Student: How can a binder cover exposed hydrophobic side chains while satisfying the charges and backbone groups around them? That is the problem at this site on proteinase inhibitor I-B from Nicotiana tabacum.

The target sequence is: PGVTKERWPELLGTPAKFAMQIIQKENPKLTNVQTVLNGTPVTEDLRCNRVRLFVNVLDFVVQTPQVG

The starting minibinder is: GLEALFAEAEAEHGLEGGEITEVTRIEMPNGSIEIRRYVFIDENGEERTAYVIAAIEEDSPEHPNRTDYYLTVVDAEEERILSQDVFIVDHHH

Tutor: Burying greasy surface helps, but burying a polar group without a partner is costly. All structures and outcomes here are computed predictions, plausible but unconfirmed by measurement.

Student: Each round mutates the parent sequence, the best binder so far. What about T to Y at position 72 with R to I at position 80?

Tutor: Computed binding goes down. These mutations in strands 4 and 5 leave the binder, like its parent, without a reliable placement on the target, so contacts cannot explain the drop.

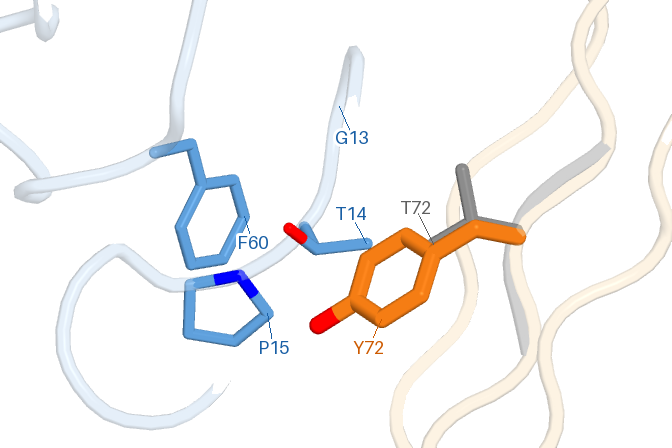
T to Y at position 72 with target G13, P15 and F60, old binder overlaid on the new pose (old side chain gray, new orange, target blue). The close-ups each come from a single predicted structure, whose polar contacts are dashed; the description keeps to bonds found in a majority of the models.

Student: And N to D at position 30 with S to V at position 32?

Tutor: Computed binding stays about level. Adding charge to a loop and hydrophobic bulk to strand 2 leaves the placement uncertain.

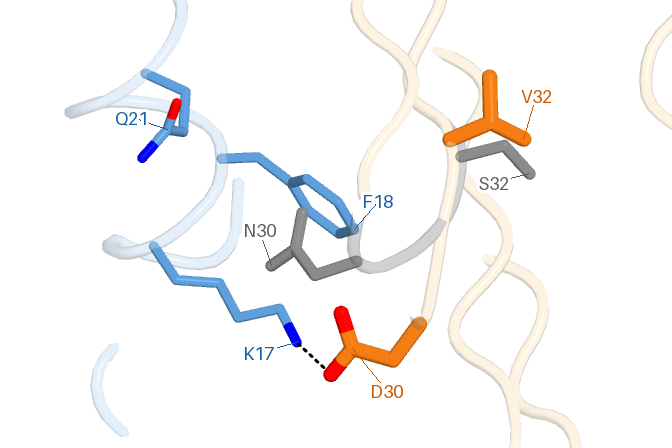
N to D at position 30 and S to V at position 32, with target K17, F18 and Q21.

Student: What of I to F at position 33 with Q to W at position 84?

Tutor: The modelled interface deteriorates. Aromatic rings on strands 2 and 5 yield no dependable pose to interpret.

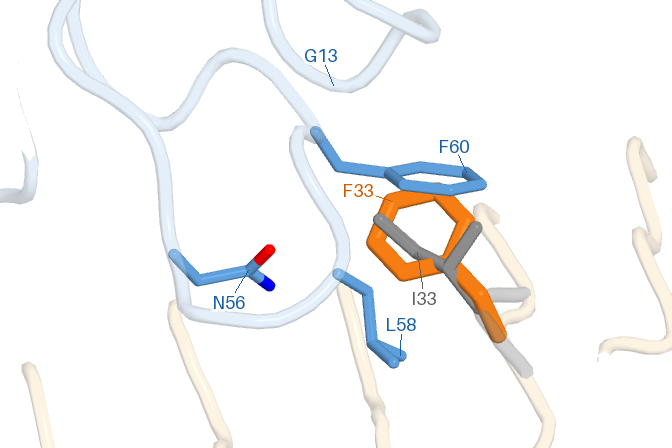
I to F at position 33, with target G13, L58 and F60.

Student: And E to K at position 58 with Q to V at position 84?

Tutor: Computed binding hardly moves. With a charge reversed on strand 3 and an amide removed from strand 5, the pose remains unresolved.

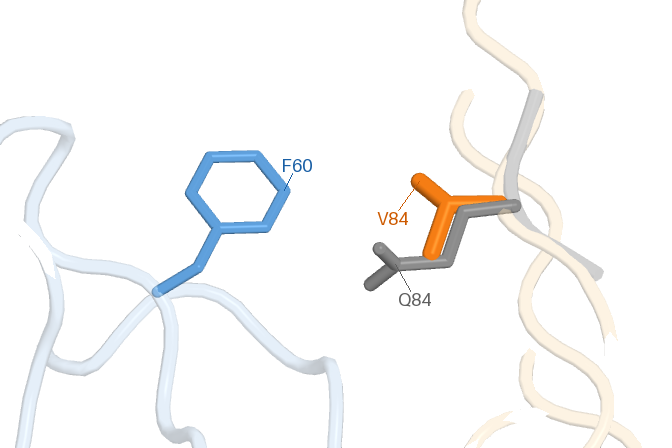
Q to V at position 84, with target F60.

Student: How about R to T at position 25 with M to D at position 28?

Tutor: Computed binding goes down slightly. Both make strand 1 more negative, but no trustworthy contacts tie that to the result.

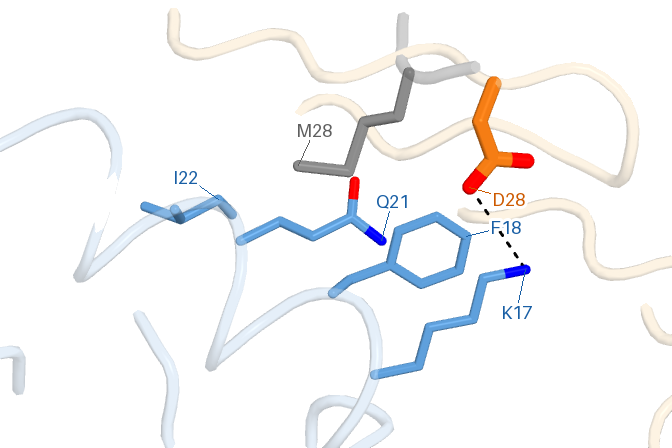
M to D at position 28, with target K17, F18 and I22.

Student: Suppose M to D at position 28 comes with G to V at position 31?

Tutor: The modelled interface deteriorates. Strand 2 gains a branched side chain, but the placement stays uncertain, and neither mutation is tested alone.

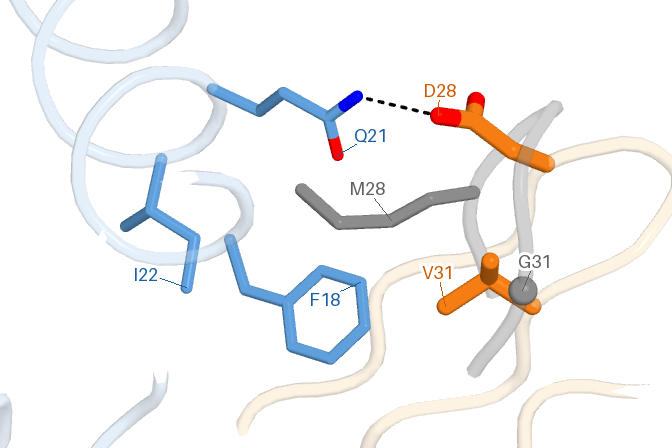
M to D at position 28 and G to V at position 31, with target F18, Q21 and I22.

Student: What does I to W at position 33 do?

Tutor: It leaves computed binding much the same. A large ring on strand 2 does not settle the binder.

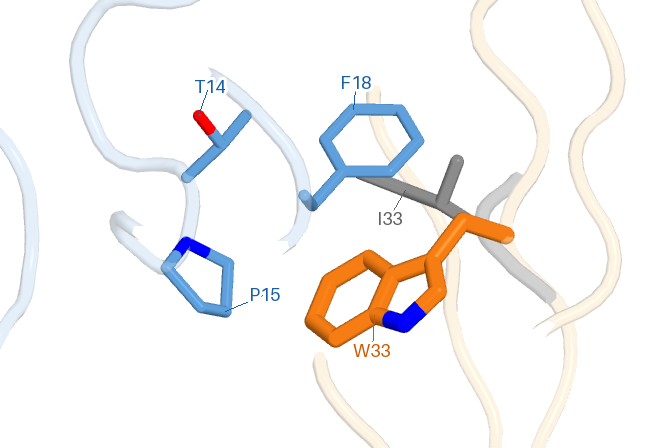
I to W at position 33, with target T14, P15 and F18.

Student: And Q to R at position 84?

Tutor: Computed binding goes down. Strand 5 gains a positive charge, with no clear pose to explain the cost. The starting design remains the parent sequence.

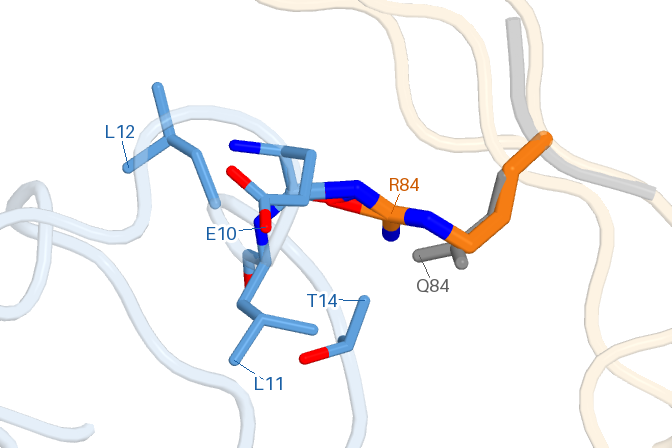
Q to R at position 84, with target E10, L12 and T14.

Student: What about G to I at position 31 with A to V at position 55?

Tutor: The modelled interface improves greatly, and both mutations enter the parent sequence. A defined pose appears: binder V55 on strand 3 rests against target P15 and F60, while binder I31 only grazes target K17. Valine plausibly helps by covering those nonpolar rings, though this round cannot divide the credit.

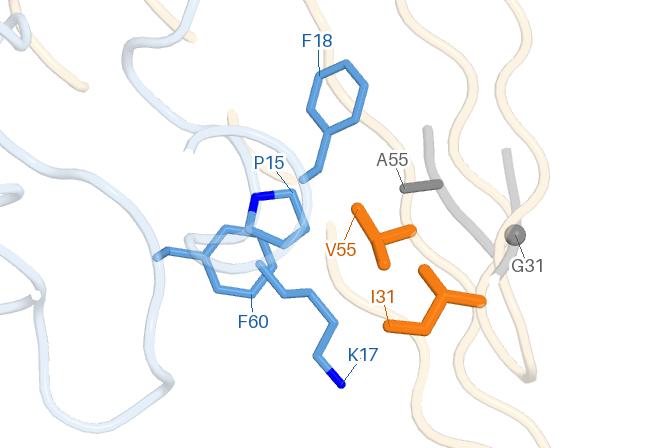
G to I at position 31 and A to V at position 55, with target P15, K17, F18 and F60.

Student: And I to F at position 31 with I to N at position 53?

Tutor: Computed binding is roughly unchanged, so neither is kept. In a shifted pose, binder F31 meets target F18, Q21 and I22 instead of K17. On strand 3, position 53 trades packing against target G13 for hydrogen bonds to the backbone of target E10 and L12. Binder I26 and M28 leave target F18 for K25, so gains and losses may cancel.

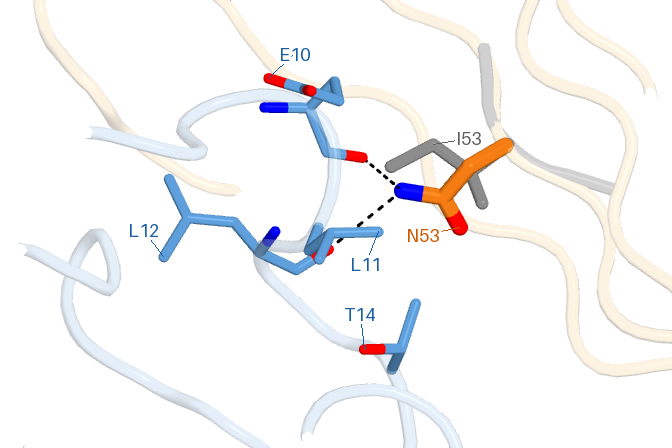
I to N at position 53, with target E10, L12 and T14.

Student: What of I to G at position 31 with I to F at position 53?

Tutor: Computed binding goes down sharply. The parent's contacts with target K17 and G13 give way to an uncertain pose. Glycine may loosen strand 2, or the ring may fit poorly beside binder V55; this round cannot distinguish these.

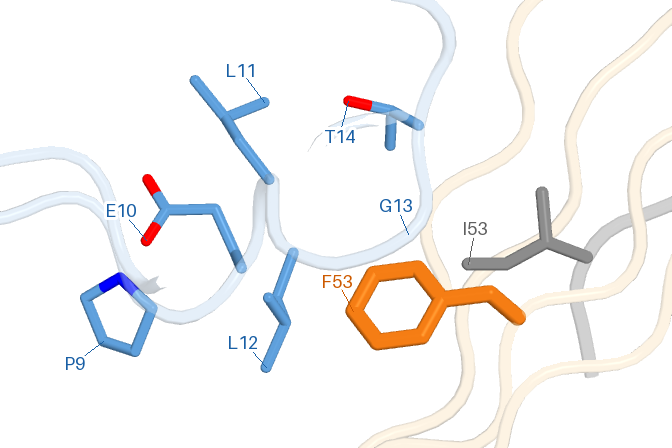
I to F at position 53, with target E10, G13 and T14.

Student: And V to A at position 55 alone?

Tutor: The modelled interface deteriorates severely. Alanine loses valine's hold on target P15 and F60, and binder I33 and I53 lose target P15 and G13, respectively. New contacts, including a salt bridge from binder E57 to target K17, do not compensate. In this parent, valine's bulk appears to support the surrounding packing.

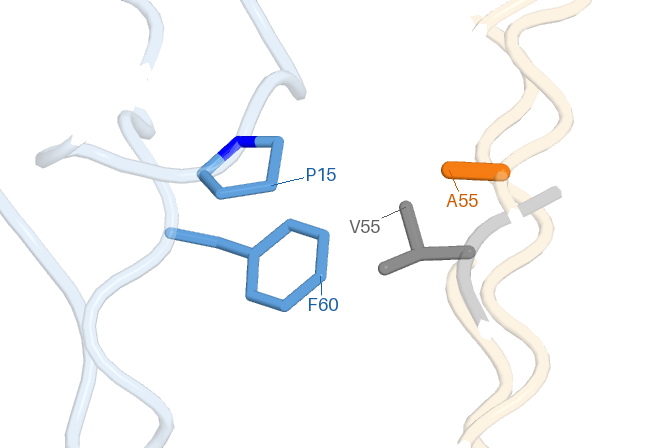
V to A at position 55, with target P15 and F60.

Student: How about E to R at position 79?

Tutor: Computed binding goes down steeply. Binder E79 on strand 5 forms a salt bridge with target R7 and a hydrogen bond to target T64; with arginine, no reliable pose remains. The reversal probably turns attraction into repulsion.

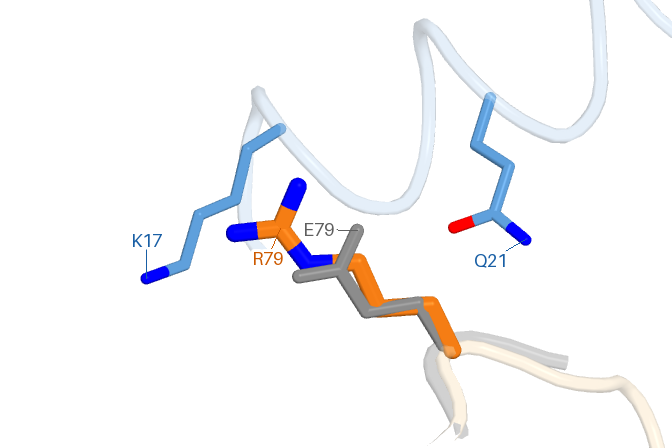
E to R at position 79, with target K17 and Q21.

Student: And I to L at position 26 with V to A at position 55?

Tutor: The modelled interface deteriorates greatly. In the parent, I26 on strand 1 lies against target F18, and V55 against target P15 and F60; the variant has no settled placement. Losing valine could suffice to explain this, so leucine's effect is unclear.

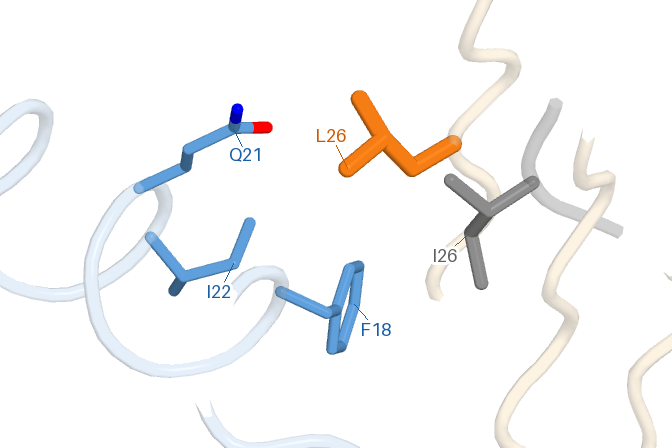
I to L at position 26, with target F18, Q21 and I22.

Student: What about I to F at position 53 with V to A at position 55?

Tutor: Computed binding goes up, and this becomes the parent sequence. Where binder I53 meets target G13, F53 spreads across target T14, P15 and F18. The pose shifts: position 55 leaves target P15 and F60 for F18, which binder I31 also reaches, and binder I26 and I33 meet target I22.

Alanine alone is harmful, so phenylalanine makes the difference in that setting. Its broad ring may replace the packing that valine supplies, while the smaller neighbour may give it room.

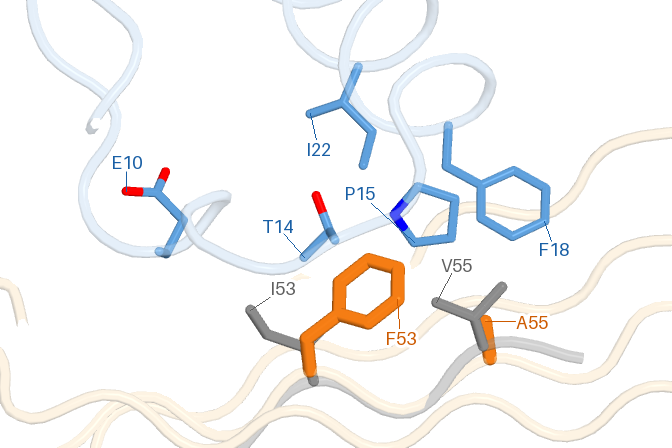
I to F at position 53 and V to A at position 55, with target T14, P15 and F18.

Student: And I to V at position 31?

Tutor: The modelled interface improves, and valine is kept. Both side chains lie against target F18, so the contacts do not explain the gain; perhaps the shorter one fits more easily.

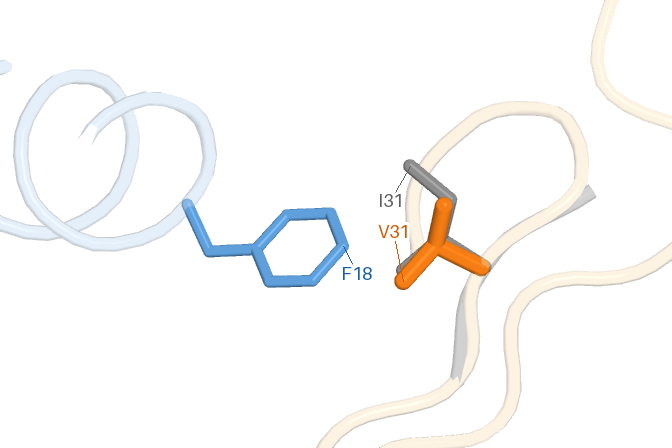
I to V at position 31, with target F18.

Student: Which design comes out best overall?

Tutor: This one, with computed binding far above the start: GLEALFAEAEAEHGLEGGEITEVTRIEMPNVSIEIRRYVFIDENGEERTAYVFAAIEEDSPEHPNRTDYYLTVVDAEEERILSQDVFIVDHHH

Its net mutations are G to V at position 31 and I to F at position 53.

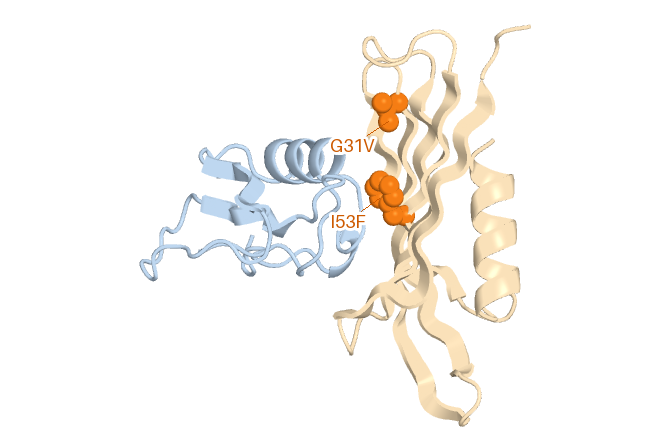
The final complex, target pale blue and binder pale orange, with changed binder side chains V31 and F53 as orange spheres.

Student: So what does this target want from a binder?

Tutor: The predictions favor a hydrophobic sheet face over target P15, F18 and I22, built from aromatic F53 and Y70 and branched I26, V31 and I33. Binder Y70 and V86 cover target F60, while binder V74 and I81 cover target L12.

Around that patch, they favor acidic E57 and E79 opposite target K17 and R7, respectively, and polar T72 and Q84 hydrogen bonding to the backbone of target G13.

Binder positions 53 and 55 are best chosen together, with phenylalanine and alanine the favored pair. The predictions argue against arginine at 79, against shrinking V55 without the ring at 53, and, less certainly, against glycine at 31.